# Side-chain changes in a minibinder against a CobE/GbiG domain

The target is the CobE/GbiG C-terminal domain-containing protein from Acetobacter indonesiensis.

Target sequence: MSVLGMGWNSRATVEKAVALAKTVVQDGNTSKMTHLAVPAFKHESTLPVAVASELGLQLVWISQQDMLDVQVKCQTFSQKTYSETGMASVAEACALAAAGRGAVLLVPRRAADHVTCALAGALAEGGAQ

Starting binder: QESPFARLLRRLRAARSEGEMREIVRRYRERVRRIGDLGDFFQAEDLYRYIAAIADDIERERQ

All structures and binding changes here are computed from modelled interfaces, not measured.

## Helix 1, the loop and the start of helix 3

The first variant, I35Y, scores far below the starting design. The binder's Ile35 sits in the loop before helix 3 and rests against the target's Lys80 and Glu84. With tyrosine there, no reliable complex is predicted, perhaps because a long, rigid ring cannot fit where a compact, branched side chain did.

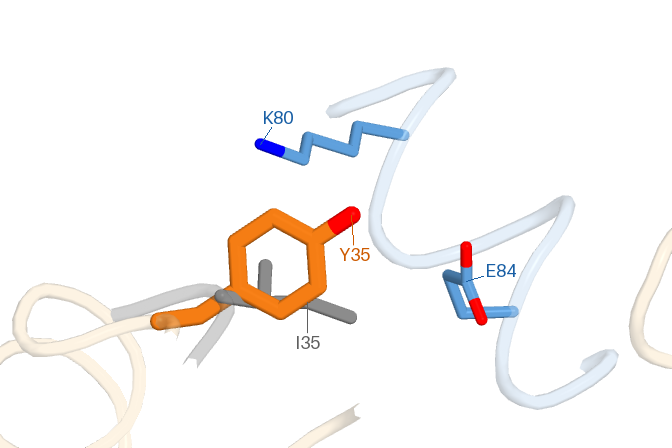
I35Y is overlaid on the earlier pose near Lys80 and Glu84, with the old side chain gray, the new one orange and target residues blue. Dashes in these pictures mark polar contacts in a single prediction; the discussion ignores those that don't recur across predictions.

With L8F, computed binding goes up, and this variant becomes the working design. Neither leucine nor phenylalanine at this helix 1 position keeps steady contact with the target, and the binder's Phe5 even loses its packing against target Glu84. The contacts do not explain the gain, though the ring might improve the binder's own packing.

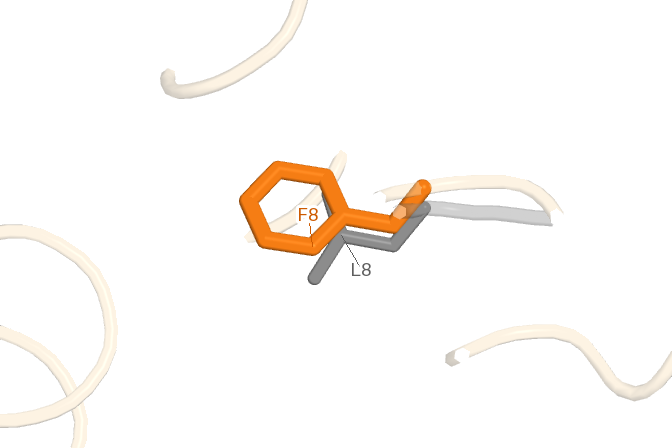
L8F is shown with no target residue near enough to be drawn.

F5L/G39L/Q43V brings a large predicted loss, and the binder has no dependable placement. In the working design, Phe5 lies against the target's Leu68, Thr85 and Gly86, Gly39 grazes Thr81, and Gln43 hydrogen bonds to Ser10. The variant removes a ring, adds bulk and erases a polar group all at once, so the cause cannot be assigned.

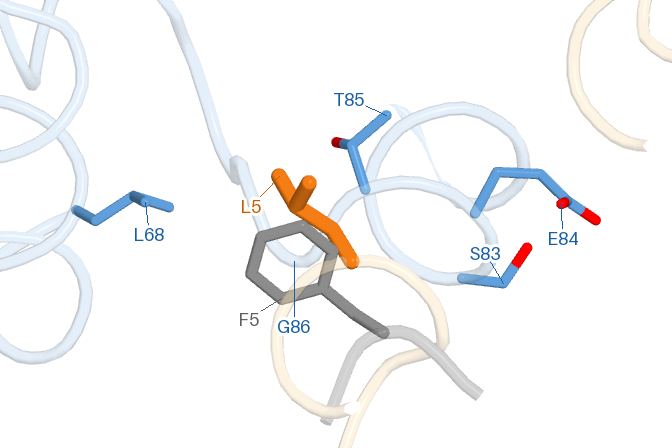
F5L is shown with target Leu68 and Ser83 through Gly86.

Q43Y leaves computed binding about level, and glutamine stays. Tyrosine at this helix 3 position gives up the hydrogen bonds to target Ser10 but lies against both Asn9 and Ser10. Its broad surface may make up for the lost polar contacts.

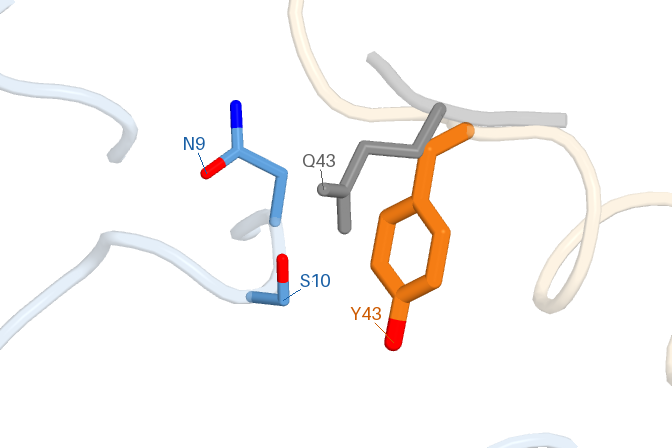
Q43Y is shown beside target Asn9 and Ser10.

I35S sends computed binding sharply down. The isoleucine's contact with target Glu84 gives way to a complex too uncertain to interpret. Since small serine and large tyrosine both fare poorly, this loop position seems to need a nonpolar side chain of a particular size.

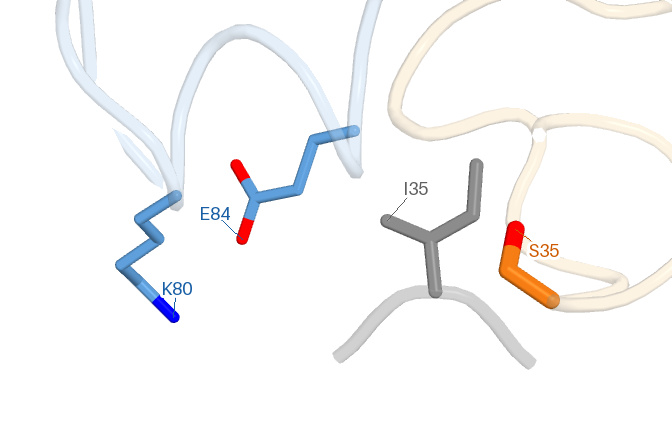
S35 from the I35S variant is shown with target Lys80 and Glu84.

## Helix 2 and the target's Glu84

S3L/R31K/A53V scores well below the working design. Near the binder's N-terminus, Leu3 adds target Tyr82 to the existing Ser83 contact, while Lys31 in helix 2 keeps arginine's salt bridge to Glu84. In helix 3, Val53 reaches the target's Phe41 and still meets Gln64, but hydrogen bonds to Gln64 from its own backbone and from binder Asp57 disappear. Crowding there is possible, although no substitution is isolated.

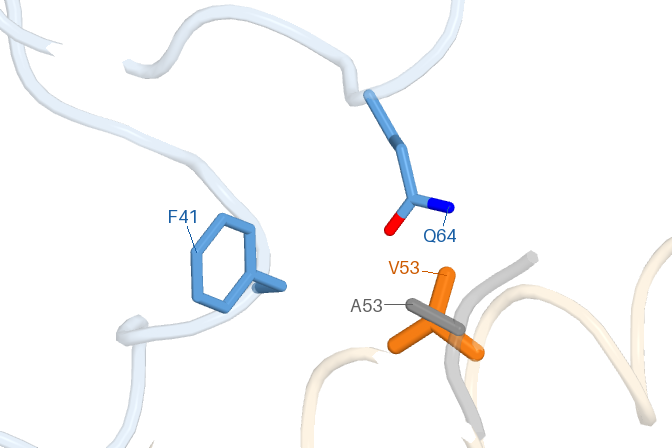
A53V is shown with target Phe41 and Gln64.

Y28K/G39S yields a predicted gain and is carried forward. Lys28 in helix 2 retains tyrosine's hydrogen bond to the backbone of target Glu84 and adds a salt bridge to its side chain. Ser39 only brushes target Arg109, where glycine brushed Thr81. The binder's Phe5 and Arg31 also gain packing against Glu84, while Ser3 and Ala53 each give up an interaction. A second positive charge beside the glutamate is a plausible benefit, but the serine may contribute too.

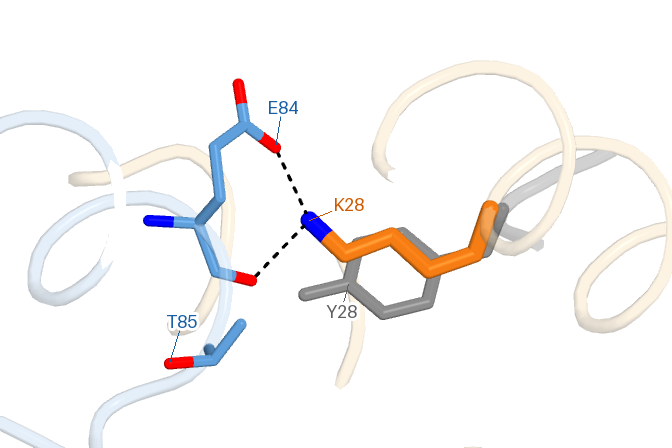
Y28K is shown with target Glu84 and Thr85.

## Helix 3, from target Arg109 to Gln64

For D40N/I54L, the predicted loss is large and the docking becomes uncertain. The binder's Asp40 had formed a salt bridge with target Arg109 and hydrogen bonds with Ser89 and the Val90 backbone, while Ile54 leaned on Gln64. Asparagine keeps aspartate's shape but lacks its charge. That may be the cost, though leucine's different branching could also matter.

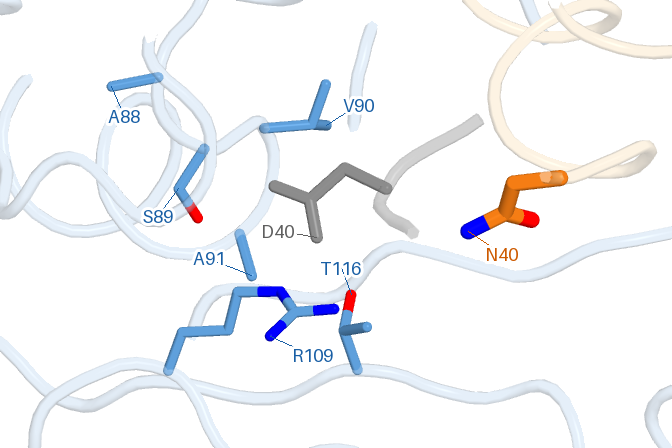
D40N is overlaid on the earlier pose, with target Ala88 through Ala91, Arg109 and Thr116.

Computed binding falls steeply with D40R/Y50Q/D57N, again without a trustworthy complex. Arg40 would put a positive charge where aspartate paired with target Arg109. Gln50 removes a ring that contacted the target's Phe41, Gln64, Thr85 and Met87, and Asn57 neutralizes a hydrogen-bond partner of Gln64. Any of these could hurt.

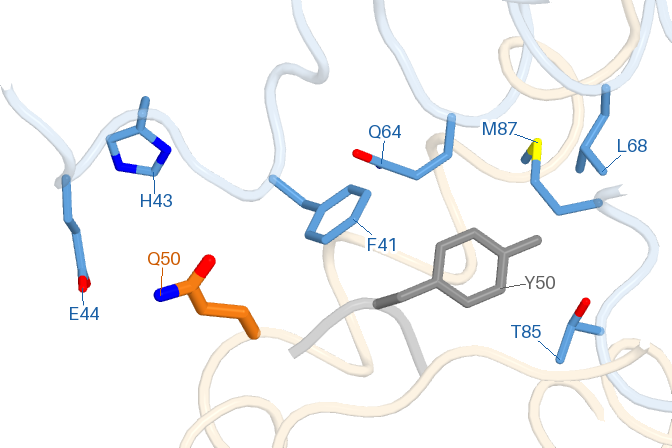
Y50Q is overlaid on the earlier pose, with target residues including Phe41, Gln64, Thr85 and Met87.

D40N/Y50F also scores far below the working design, this time in a shifted pose. Asn40 has no lasting target contact. Phe50 lacks the hydroxyl for tyrosine's hydrogen bond to the target's Thr85 backbone, and it leaves Phe41 and Thr85 for Met67, Leu68 and Gln71 while staying on Gln64 and Met87. The charge and the hydroxyl may both hold helix 3 in register, but their effects are not separated.

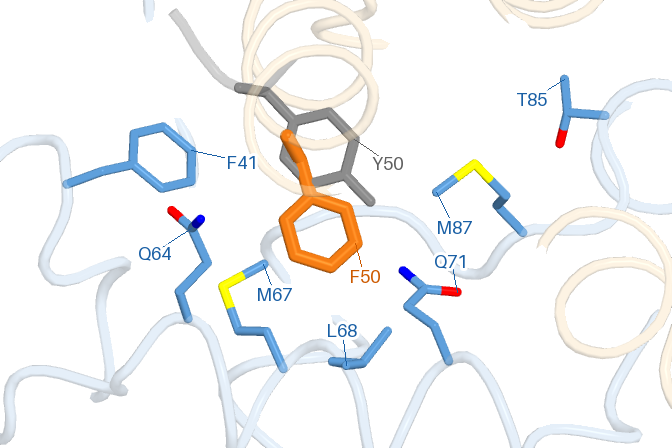
Y50F is shown with target Phe41, Gln64, Met67, Leu68, Gln71, Thr85 and Met87.

S39E/F41V/R49V raises computed binding and becomes the working design. Glu39 hydrogen bonds to target Arg109 through its backbone, with no salt bridge seen. The binder's Phe41 had touched the target's Phe41, Met87 and Val90, whereas Val41 makes no steady contact. Val49 trades arginine's salt bridge with target Glu44 for nonpolar contact with target Phe41.

Elsewhere, binder Asp40 moves from target Ser89 to Thr81, and Val32 gains contact with Thr85. The three substitutions may together let helix 3 settle differently, and none can be credited alone.

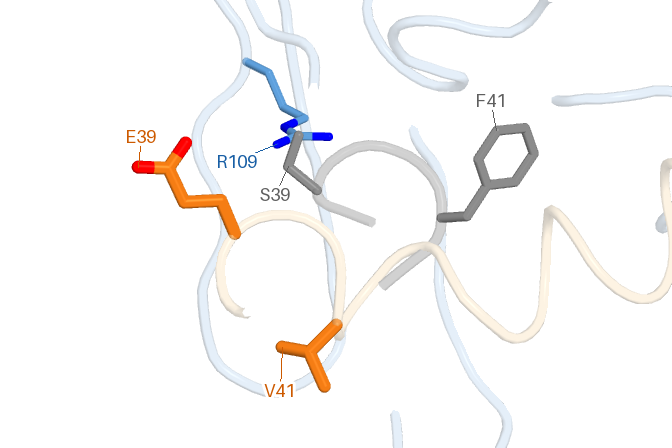
F41V and S39E are shown near target Arg109, with the old binder overlaid on the new pose.

## The body of helix 3

I51P causes a large predicted loss, leaving no credible pose. The binder's Ile51 has no steady target contact, so the damage is probably structural. Proline lacks the backbone NH that a helix needs, and it could kink helix 3 right beside Tyr50.

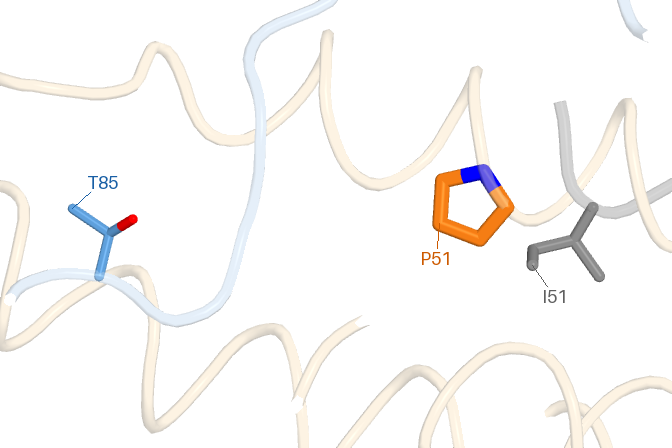
I51P is shown near target Thr85.

L47A scores below the working design and is set aside. Leu47 rests on the target's Met87, which alanine is too short to reach. Binder Glu39 also loses its bond to target Arg109, and Asp40 its hold on Thr81. Leucine probably supplies both nonpolar contact and support for the start of the helix.

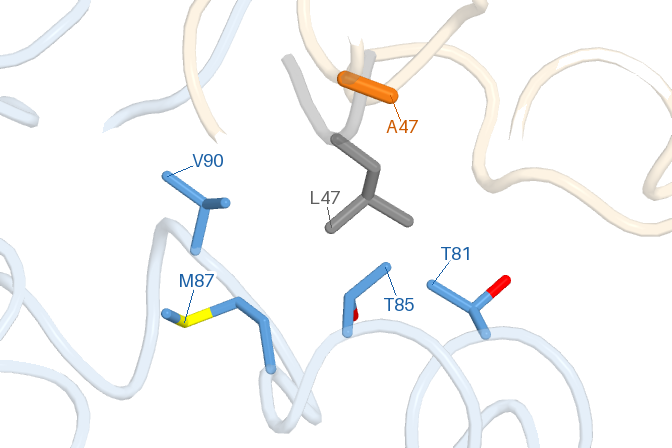
L47A is shown with target Thr81, Thr85, Met87 and Val90.

With P4A/E45K/D46K, computed binding drops a long way and the binder cannot be placed reliably. Pro4 in helix 1 had touched the target's Ser83 and Glu84. Glu45 had hydrogen bonded to Ser10, and Asp46 had bonded to the Trp8 backbone and formed a salt bridge with Lys42. Reversing the charges plausibly costs hydrogen-bond acceptors and repels target Lys42, though the proline's share is unknown.

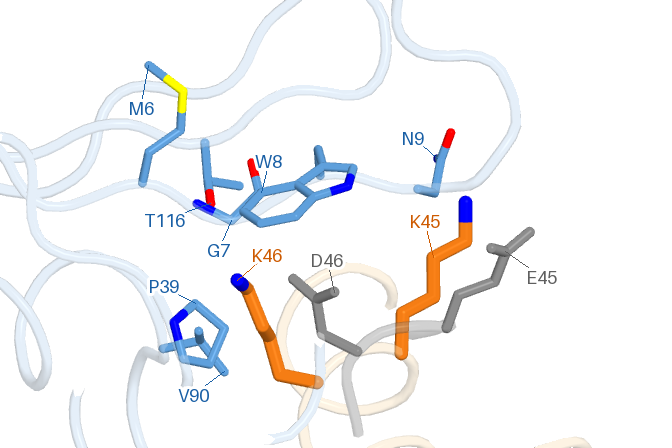
D46K and E45K are overlaid on the earlier pose, with target residues including Gly7, Trp8, Asn9 and Val90.

Q43A gives a large predicted loss. In the current working design, Gln43 hydrogen bonds to the backbone of target Ala88 and Val90. Alanine merely grazes Asn9, the pose shifts, and binder Asp37 and Asp40 lose their bonds to target Ser78 and Thr81. Tyrosine was tolerated earlier, when this position faced Ser10, so reach may matter as well as hydrogen bonding, and the requirement may depend on the pose.

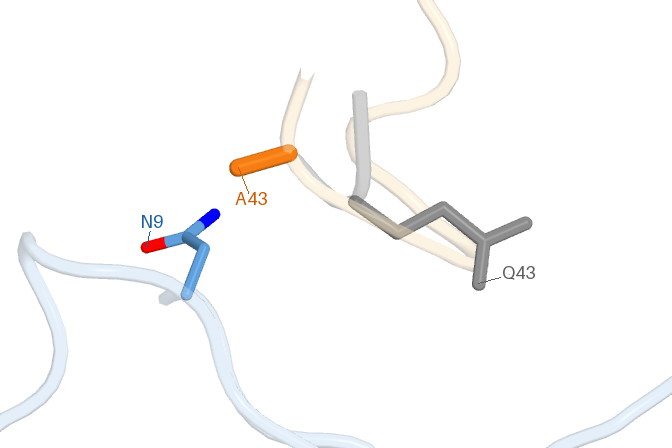
Q43A is shown near target Asn9, with the old binder overlaid on the new pose.

## Around target Glu84 and Gln64

F5L/D57E scores far below the working design. Leu5 keeps the backbone hydrogen bond to target Ser83 and the contact with Thr85, but loses Leu68, Glu84 and Gly86. Glu57, one carbon longer than aspartate, only skims target Gln64 instead of hydrogen bonding to it. Both substitutions preserve general chemistry, which suggests that exact shape matters at one or both sites.

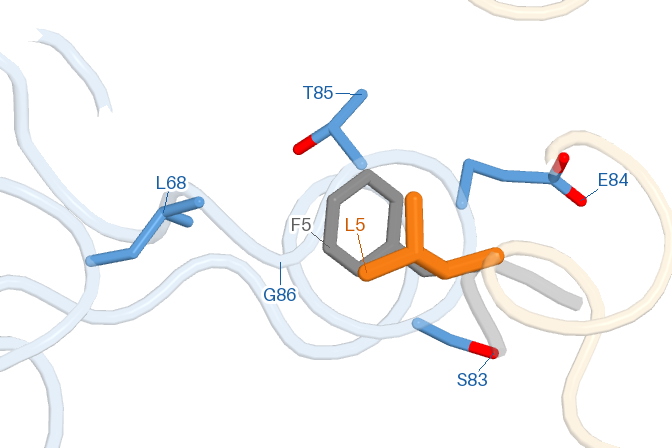
F5L is shown with target Leu68 and Ser83 through Gly86.

Under I35V, computed binding goes down markedly. Valine still reaches target Lys80 but no longer Glu84. The pose shifts, and binder Val32, Asp37 and Glu39 lose their interactions with target Thr85, Ser78 and Arg109, respectively. Taken with the tyrosine and serine results, this suggests a fit so close that even one carbon counts.

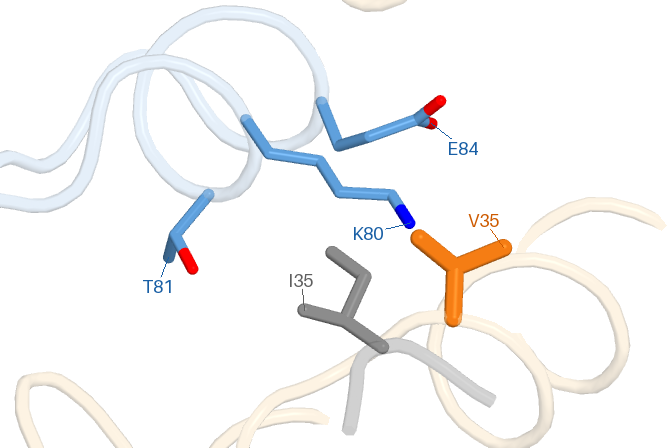
I35V is shown with target Lys80, Thr81 and Glu84.

K28N/E39Q/Y50N produces a heavy predicted loss and no well-defined complex. Asn28 cannot form lysine's salt bridge with target Glu84, and Asn50 is much smaller than the ring that spanned the target's Phe41, Gln64, Thr85 and Met87. Gln39 could in principle keep the backbone bond to Arg109, so the other two seem likelier causes, though this is untested.

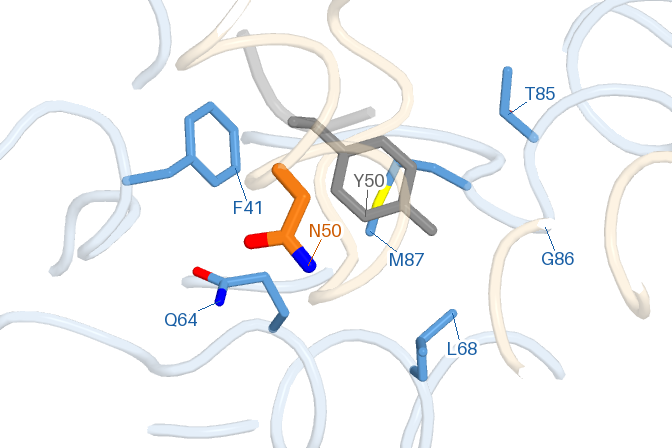
Y50N is overlaid on the earlier pose, with target residues including Phe41, Gln64, Thr85 and Met87.

R31N/Q43N/A53K lands well below the working design in computed binding. Asn31 replaces a salt bridge and packing against target Glu84 with a hydrogen bond. Asn43, shorter than glutamine, loses the bonds to the target's Ala88 and Val90 backbone. Lys53 makes only glancing contact with the target's Phe41 and Gln64, where alanine sat snugly. All three sites appear to loosen, so no single substitution can be blamed.

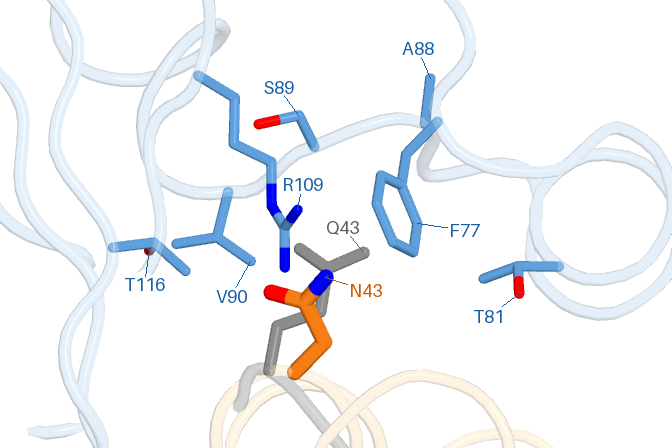
Q43N is shown with target residues including Thr81, Ala88, Ser89, Val90 and Arg109.

## What this target favors

The best design carries L8F/Y28K/G39E/F41V/R49V. It scores far above the start, and its interface is predicted with confidence.

Final binder: QESPFARFLRRLRAARSEGEMREIVRRKRERVRRIGDLEDVFQAEDLYVYIAAIADDIERERQ

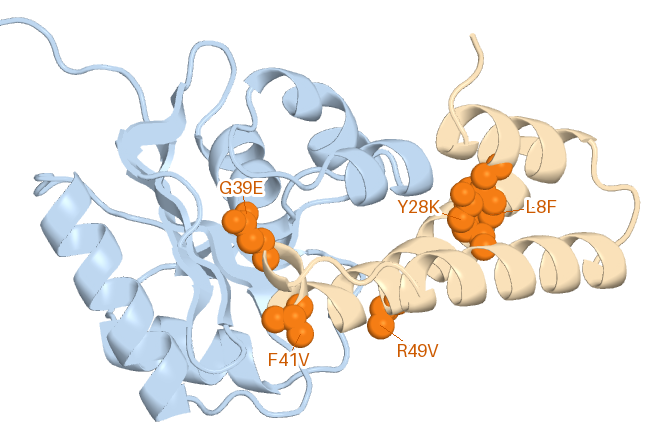
The final complex shows the target in pale blue and the binder in pale orange, with side chains that differ from the start as orange spheres.

Around the target's Glu84, the predictions favor positive charges at binder positions 28 and 31, with Pro4, Phe5 and Ile35 packed alongside. Isoleucine at 35 is the clearest preference, since each replacement was made alone and brought a large predicted loss. Phenylalanine is also favored at position 8, away from the target.

Along helix 3, the predictions favor acidic Asp40 and Asp46 opposite target Arg109 and Lys42, and Glu45 beside Ser10. Gln43 supplies the reach to bond with the target's Ala88 and Val90 backbone. The target's nonpolar Phe41 and Met87 suit binder Leu47, Val49 and Tyr50, with the tyrosine also bonding to the Thr85 backbone. Target Gln64 is met by small Ala53, nonpolar Ile54 and hydrogen-bonding Asp57. Apart from positions 43 and 47, these helix 3 preferences rest on contacts and combined substitutions, so they are less certain.

The predictions argue against resizing Ile35, trimming Gln43 or Leu47, and putting proline in the middle of helix 3. More tentatively, they discourage removing the rings at positions 5 and 50, or neutralizing or reversing the charges that face the target's Glu84, Arg109 and Lys42.